Q: The target is a signal transduction histidine kinase dimerisation/phosphoacceptor domain-containing protein from Chloroflexota: MAEHHQAPDSHPWAELTAPQTLSLLLHELYAPVSALGDQVSRLTDETLDDGERTEIIGHMRARIDDLSRLVVLLKRYLDDYPMPD

The starting nanobody, numbered sequentially rather than by an antibody scheme, is: DVQLVESGGGLVQAGGSLRLSCAASGFTDSIIIEYWGRQAPGKGREWVSGIASRSGFTAYASSVKGRFTISRDNAKNTLYLQMNNLKPEDTALYYCVKLAFPSGSSYYDPEYYVYWGQGTQVTVSS

This is the structural model for those sequences.
């Protein structure tokens, strides 16, 4: 069984130090950035049909959505757990 | 219904090994970070090891680095913690924790959830 909260109260995520969480979140950014780079490369293929192009663009939108949400999560984490000296 | 069930704890001699599992089910949310935390008797909760869900990047508390290995099996939706060279100070209740974005969250004001299980007890005797 599992419990959840929208924001930490006295739960384990409040134990997470900023450097470890920031490192993990930073590495979550690599996947969507890498995928976007690959997808841009695929779009330069002049043999793509319109359906293939539309599919690639759809995947790119999903990766941009991932990045947007990660950036906001990083900001909220920094607001909750200020950077150490 | 989201469920996280930890298992694999037990009593073990110092120097021994255990492998913890965290089986997850019912998730519709986008999991971002998964980690193990622990709480020893009479002490606060301690972050142990984490893994970034998409990249697979791992991080460890200095007290366990080189002895513990975090991993996951995406097909089974299961998080693992391999614990080697266990010490009495590793005695604790171990929890798996997941940070996730709920489905349909906003681009500019996303909410996030923290999920955790009931824990599995690890006891290391001298």
């Amino acid at each position: 069984m599992a419990e959840h909260h929208q924001a930490p109260d006295s739960h384990p995520w409040a134990e997470l130090t900023a450097p470890q969480t920031l490192s993990l979140l930073l590495h979550e950014l690599y996947a969507p950035v890498s995928a976007l780079g690959d997808q841009v490369s695929r779009l330069t293929d002049e043999t793509l049909d319109d359906g293939e192009r539309t599919e690639i663009i759809g995947h790119m939108r999903a990766r941009i959505d991932d990045l947007s949400r990660l950036v906001v999560l990083l900001k909220r984490y920094l607001d909750d757990y200020p950077m150490p000296d | 219904d989201v469920q996280l069930v930890e298992s694999g704890g037990g009593l073990v001699q110092a120097g021994g090994s255990l492998r913890l599992s965290c089986a997850a089910s019912g998730f519709t949310d986008s999991i971002i970070i998964e980690y193990w935390g622990r709480q020893a008797p009479g002490k606060g909760r301690e972050w142990v090891s984490g893994i970034a869900s998409r990249s697979g990047f791992t991080a460890y508390a200095s007290s366990v680095k080189g002895r513990f290995t975090i991993s996951r099996d995406n097909a089974k939706n299961t998080l693992y913690l391999q614990m080697n060279n266990l010490k009495p100070e590793d005695t604790a209740l171990y929890y798996c924790v997941k940070l996730a974005f709920p489905s349909g969250s906003s681009y500019y004001d996303p909410e996030y959830y923290v999920y955790w299980g009931q824990g599995t007890q690890v006891t290391v005797s001298s």

A: All the structures and changes in binding discussed here are predictions, not measurements.

Q: Does changing tyrosine 35 to asparagine and leucine 99 to methionine make this nanobody a weaker binder?

A: No, predicted binding is about the same, so the starting design remains the baseline. In CDR1, Asn35 gives up tyrosine's packing and hydrogen bond with the target's Trp13. In CDR3, Met99 reaches the target's Trp13 and Leu73, where leucine has no lasting contact. The gain may offset the loss.

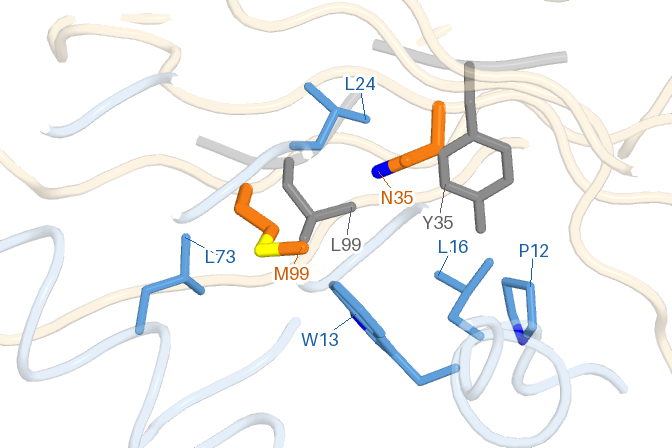
Tyrosine 35 to asparagine and leucine 99 to methionine near the target's Trp13, Leu24 and Leu73, with old side chains gray, new ones orange and target residues blue. Throughout, dashed lines are the polar contacts of just the one model drawn; some don't hold up in repeat predictions, and the text doesn't count them.

Q: Is changing isoleucine 33 to glutamate, glycine 50 to tyrosine and tyrosine 108 to glycine predicted to strengthen or weaken binding?

A: To weaken it, so the baseline stays. This candidate cannot be placed reliably on the target. Ile33 rests against the target's Leu24 and Leu25, where a charge would plausibly be unwelcome, but the replacements cannot be judged separately.

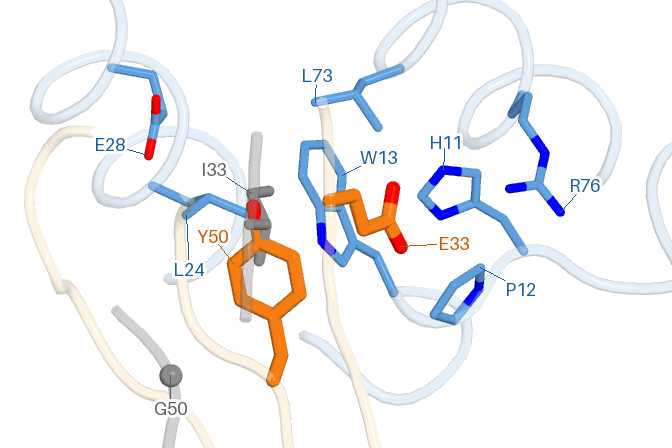
Isoleucine 33 to glutamate and glycine 50 to tyrosine, with the target's Trp13, Leu24 and Glu28.

Q: Is the candidate changing phenylalanine 101 to tyrosine and tyrosine 107 to proline the better binder?

A: Yes, it is predicted to be better, and both CDR3 replacements enter the baseline. Tyr101 stays against the target's Arg69 and trades contact with Leu73 for a hydrogen bond to Asp66. Pro107 loses the hydrogen bond to the target's Asp65 but lies against Asp65 and Arg69, while its backbone bonds to Ser68. The nanobody also shifts, so the benefit may be spread across the interface.

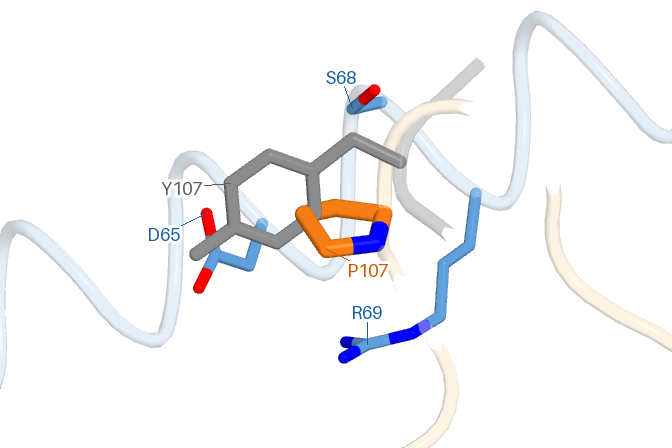
Tyrosine 107 to proline, with the target's Asp65, Ser68 and Arg69.

Q: Does changing glycine 50 to methionine, arginine 54 to leucine and leucine 99 to phenylalanine give stronger binding?

A: Yes, far stronger in the prediction, and all three are carried forward. In CDR2, Arg54 forms a salt bridge with the target's Asp66 but sits near the like charge of its Arg63. Leu54 keeps the backbone hydrogen bond to the target's Glu28 and nestles among Glu28, Pro32, Asp66 and Leu70.

Met50 covers the target's Leu24, which glycine only grazes. As the nanobody shifts again, Phe99 meets the target's Pro8 and Pro12, whereas leucine contacts Leu73. Added nonpolar contact and relief of repulsion are plausible joint causes.

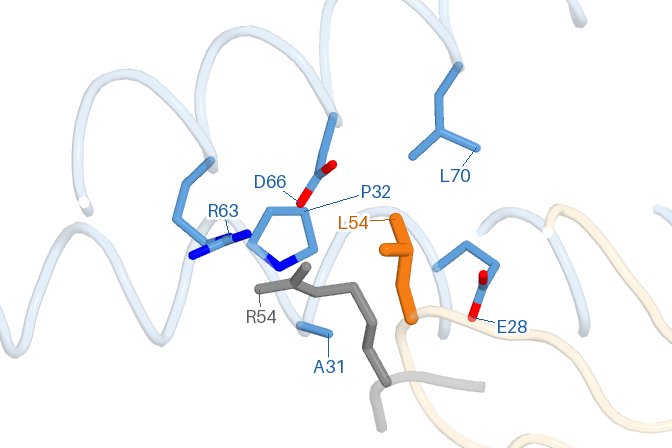
Arginine 54 to leucine, with the target's Glu28, Pro32, Arg63, Asp66 and Leu70.

Q: With methionine 50 to proline and alanine 59 to arginine, does the candidate bind less or more avidly than the baseline?

A: Far less avidly, the prediction says, so neither is kept. Pro50 still touches the target's Leu24, but Arg59 only skims its Gln20, against which alanine fits. The binder's Tyr112 and Val114 also lose the target's Pro8. Proline may strain the backbone, or arginine may be too long here.

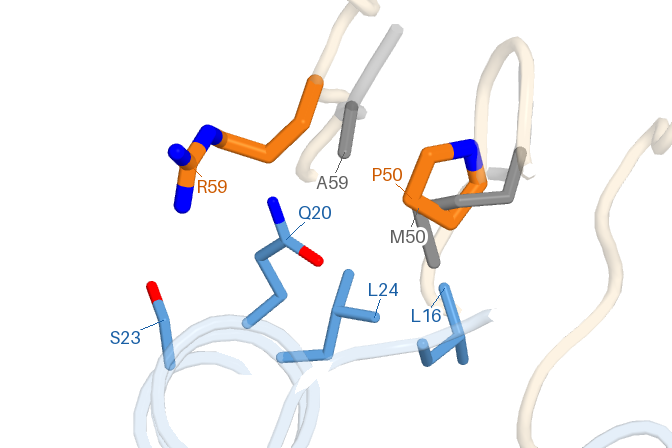
Methionine 50 to proline and alanine 59 to arginine, with the target's Gln20, Ser23 and Leu24.

Q: Is changing isoleucine 32 to valine and valine 114 to tyrosine an improvement or a regression?

A: A large predicted regression, and the baseline holds. The shorter Val32 loses the target's Pro12. Tyr114 remains on the target's Pro8, but its backbone pairing moves from Gln6 to His5. The binder's Tyr35 and Trp47 also lose hydrogen bonds to the target backbone, suggesting that the target loop around Pro12 is less well seated.

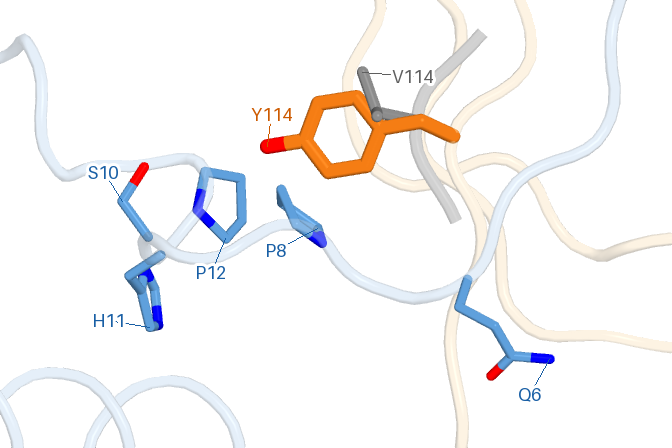
Valine 114 to tyrosine, with the target's Gln6, Pro8 and Pro12.

Q: Does changing serine 53 to glycine and valine 114 to lysine make a weaker binder?

A: No, a stronger one is predicted, and it becomes the baseline. Position 53 only brushes the target's Glu28 either way, while Lys114 stays on the target's Pro8 and loses the backbone pairing with Gln6. The binder's Met50 gains the target's Leu16, but these contacts do not clearly explain the improvement.

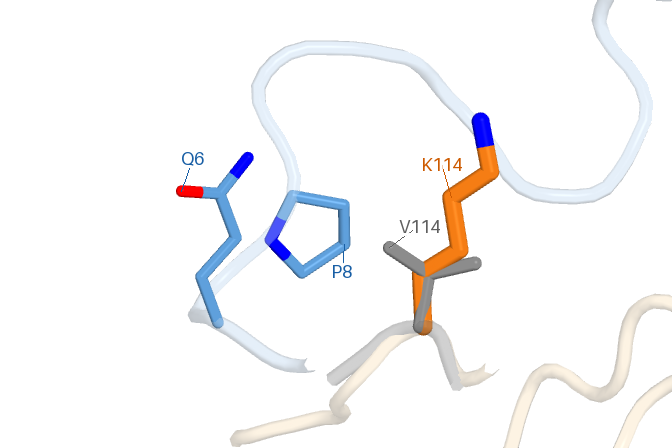
Valine 114 to lysine, with the target's Gln6 and Pro8.

Q: Are alanine 52 to arginine, leucine 54 to phenylalanine and tyrosine 112 to arginine together predicted to strengthen or weaken binding?

A: To weaken it greatly, so all are dropped. No dependable bound arrangement emerges. In the baseline, Ala52 fits against the target's Leu24 and Glu28, and Tyr112 against its Pro8, Pro12 and Leu73. Long, charged side chains probably suit these largely nonpolar surfaces poorly, and Phe54 may not fit leucine's niche.

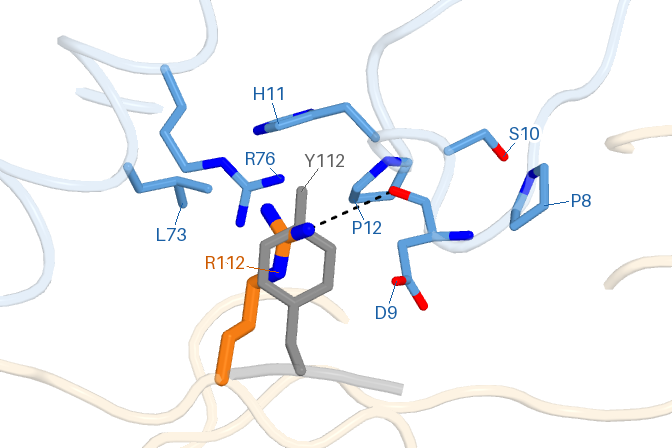
Tyrosine 112 to arginine, with the target's Pro8, Pro12, Leu73 and Arg76.

Q: Is the candidate changing tyrosine 101 to phenylalanine and tyrosine 112 to glycine the better binder?

A: No, it is predicted to be worse and is set aside. Phe101 retains contact with the target's Arg69 and Leu73. Gly112 gains a backbone hydrogen bond with the target's Ala7 but has no ring to span Pro8, Pro12 and Leu73. That loss seems the likelier cause, though it is not isolated.

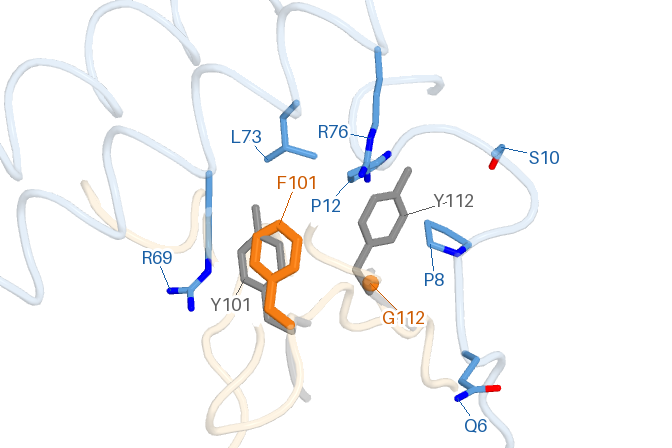
Tyrosine 112 to glycine and tyrosine 101 to phenylalanine, with the target's Pro8, Pro12, Arg69 and Leu73.

Q: Does changing tyrosine 35 to serine and serine 105 to glycine give stronger binding?

A: No, modelled binding is comparable, and the baseline is unchanged. Ser35 loses the hydrogen bond to the target's Pro12 backbone and the contact with Glu15. Gly105 loses a backbone hydrogen bond to the target's Arg69. The contacts do not reveal why this costs so little.

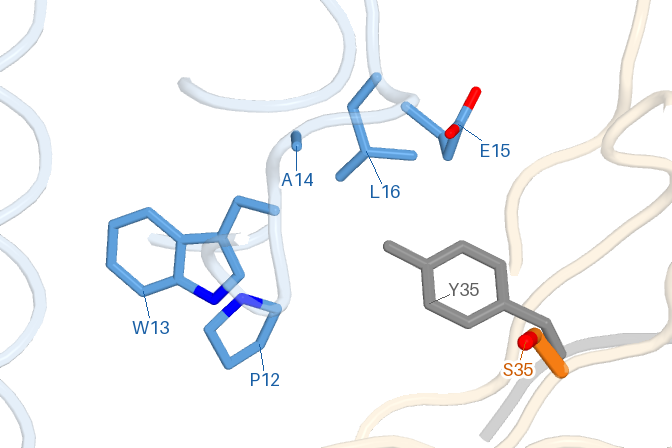
Tyrosine 35 to serine, with the target's Pro12, Trp13 and Glu15.

Q: With tyrosine 35 to glycine, proline 107 to leucine and tyrosine 108 to glutamate, is binding less or more avid?

A: Far less avid by prediction, so none is adopted. How this candidate docks is uncertain. In the baseline, Pro107 and Tyr108 lie along the target helix at Asp65, Ser68 and Arg69. Glutamate might be repelled by that aspartate, and glycine might loosen the nanobody's fold.

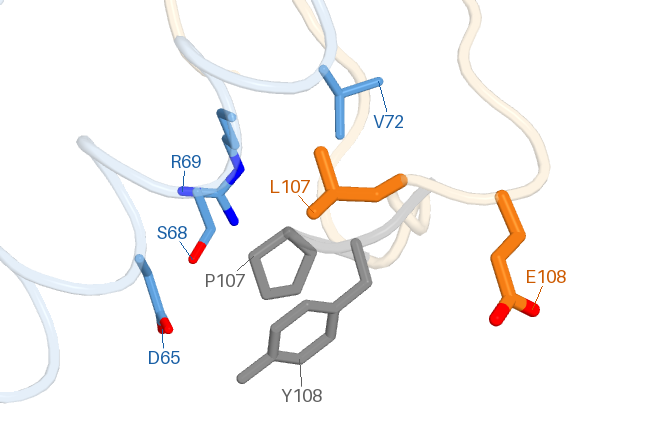
Proline 107 to leucine and tyrosine 108 to glutamate, overlaid on the baseline's pose beside the target's Asp65, Ser68 and Arg69.

Q: Is changing tyrosine 113 to lysine and lysine 114 to valine an improvement or a regression?

A: Neither; computed binding is on par, and the baseline stands. Lys113 loses the target's Gln6 and Val114 loses its Pro8, while the binder's Tyr112 gains a hydrogen bond to the target's Ser10 backbone. Lysine at 114 thus seems dispensable, at least in this combination.

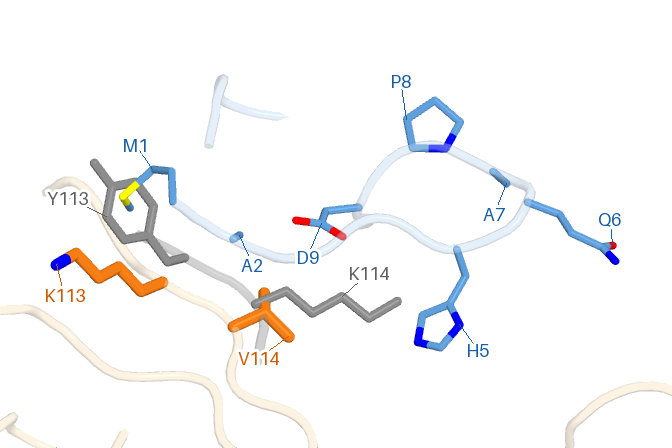
Lysine 114 to valine and tyrosine 113 to lysine, with the target's Gln6 and Pro8.

Q: Does changing glycine 53 to histidine, phenylalanine 99 to isoleucine and tyrosine 112 to glycine make a weaker binder?

A: Yes, a far weaker one is predicted, and it is discarded. There is no trustworthy complex to inspect, but the candidate removes two rings that rest on the target's Pro12. Both candidates with Gly112 fare poorly, which hints that the binder's Tyr112 matters.

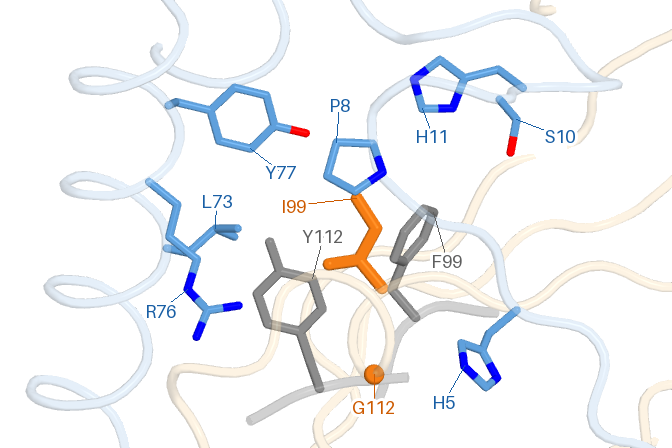
Tyrosine 112 to glycine and phenylalanine 99 to isoleucine, with the target's Pro8, His11 and Leu73.

Q: Are leucine 54 to arginine, phenylalanine 57 to tyrosine and phenylalanine 99 to leucine expected to strengthen or weaken binding?

A: They are expected to weaken it sharply, so the baseline stays. Arg54 forms a salt bridge with the target's Glu28 but abandons Pro32 and Leu70. Tyr57 keeps the same partners as phenylalanine, and Leu99 still reaches the target's Pro12. This suggests that a charge pair at 54 cannot replace leucine's fit, although the other replacements may contribute.

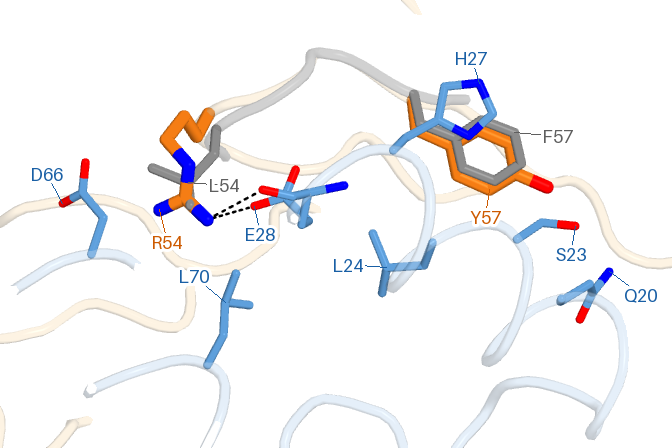
Leucine 54 to arginine and phenylalanine 57 to tyrosine, with the target's His27, Glu28, Asp66 and Leu70.

Q: Is the candidate changing leucine 54 to tyrosine and tyrosine 101 to aspartate the better binder?

A: No, it is predicted to be far worse and is not kept. Tyr54 touches the target's Ala31 and Pro32 but loses Glu28, Asp66 and Leu70, as though the ring were too large. Asp101 loses the target's Arg69 and Leu73 and forms no steady salt bridge with that arginine.

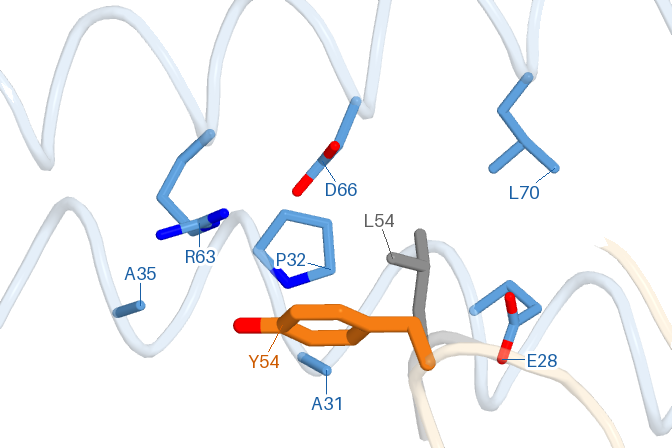
Leucine 54 to tyrosine, with the target's Glu28, Ala31, Pro32 and Leu70.

Q: Does changing proline 107 to asparagine, aspartate 109 to glycine and tyrosine 115 to isoleucine give stronger binding?

A: No, predicted binding is comparable, leaving the baseline in place. Gly109 forfeits the salt bridge with the target's Arg76, while Asn107 hydrogen bonds to its Asp65 and Arg69, which proline only leans on. These effects may cancel. Position 115 makes little contact either way.

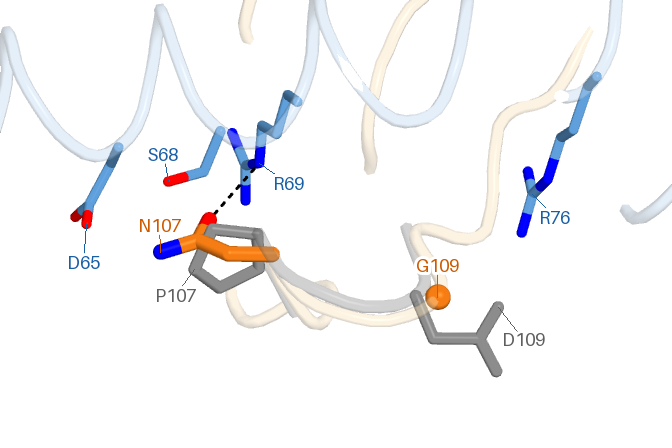
Proline 107 to asparagine and aspartate 109 to glycine, with the target's Asp65, Arg69 and Arg76.

Q: Is changing alanine 52 to tyrosine, glycine 53 to serine and aspartate 109 to arginine an improvement or a regression?

A: A large regression in predicted binding, so none is retained. Positions 52 and 53 keep their partners, but Arg109 loses the salt bridge with the target's Arg76, and the binder's Tyr35 and Trp47 lose hydrogen bonds. Since the Gly109 candidate tolerates losing that bridge, charge repulsion or extra bulk at 52 may matter more.

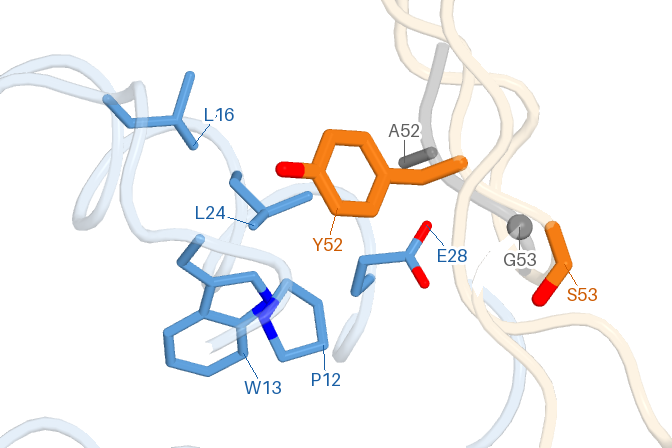
Alanine 52 to tyrosine and glycine 53 to serine, with the target's Leu24 and Glu28.

Q: Which design is best overall?

A: The standing baseline, which is predicted to bind far better than the start. It carries the replacements Met50, Gly53, Leu54, Phe99, Tyr101, Pro107 and Lys114: DVQLVESGGGLVQAGGSLRLSCAASGFTDSIIIEYWGRQAPGKGREWVSMIAGLSGFTAYASSVKGRFTISRDNAKNTLYLQMNNLKPEDTALYYCVKFAYPSGSSPYDPEYYKYWGQGTQVTVSS

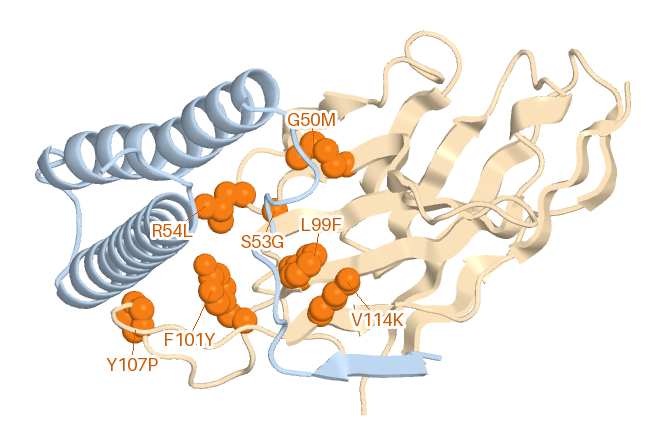
The whole final complex, with the target pale blue, the binder pale orange and side chains that differ from the start as orange spheres.

Q: What does this target want from a binder?

A: The predictions favor close, largely nonpolar packing, though every replacement comes with others, so individual roles are inferred. In CDR2, they favor Met50, a small Ala52 and an aromatic Phe57 around the target's Leu24. They also favor leucine at 54, between the target's Pro32 and Leu70, with its backbone bonded to Glu28.

In CDR3, they favor rings: Phe99 and Tyr112 on the target loop around Pro12, and Tyr101 on its Arg69 and Leu73. The binder's Pro107 and Asp109 suit the target helix from Asp65 to Arg76, although asparagine and glycine together appear to serve comparably. Framework Trp47 and Trp116 hold the target's N-terminal region, while binder positions 35, 105, 113 and 115 tolerate some change.

The predictions disfavor candidates with bulk at binder position 52, arginine or a ring at 54, proline at 50, an acid at 33, 101 or 108, arginine at 109, or no ring at 112.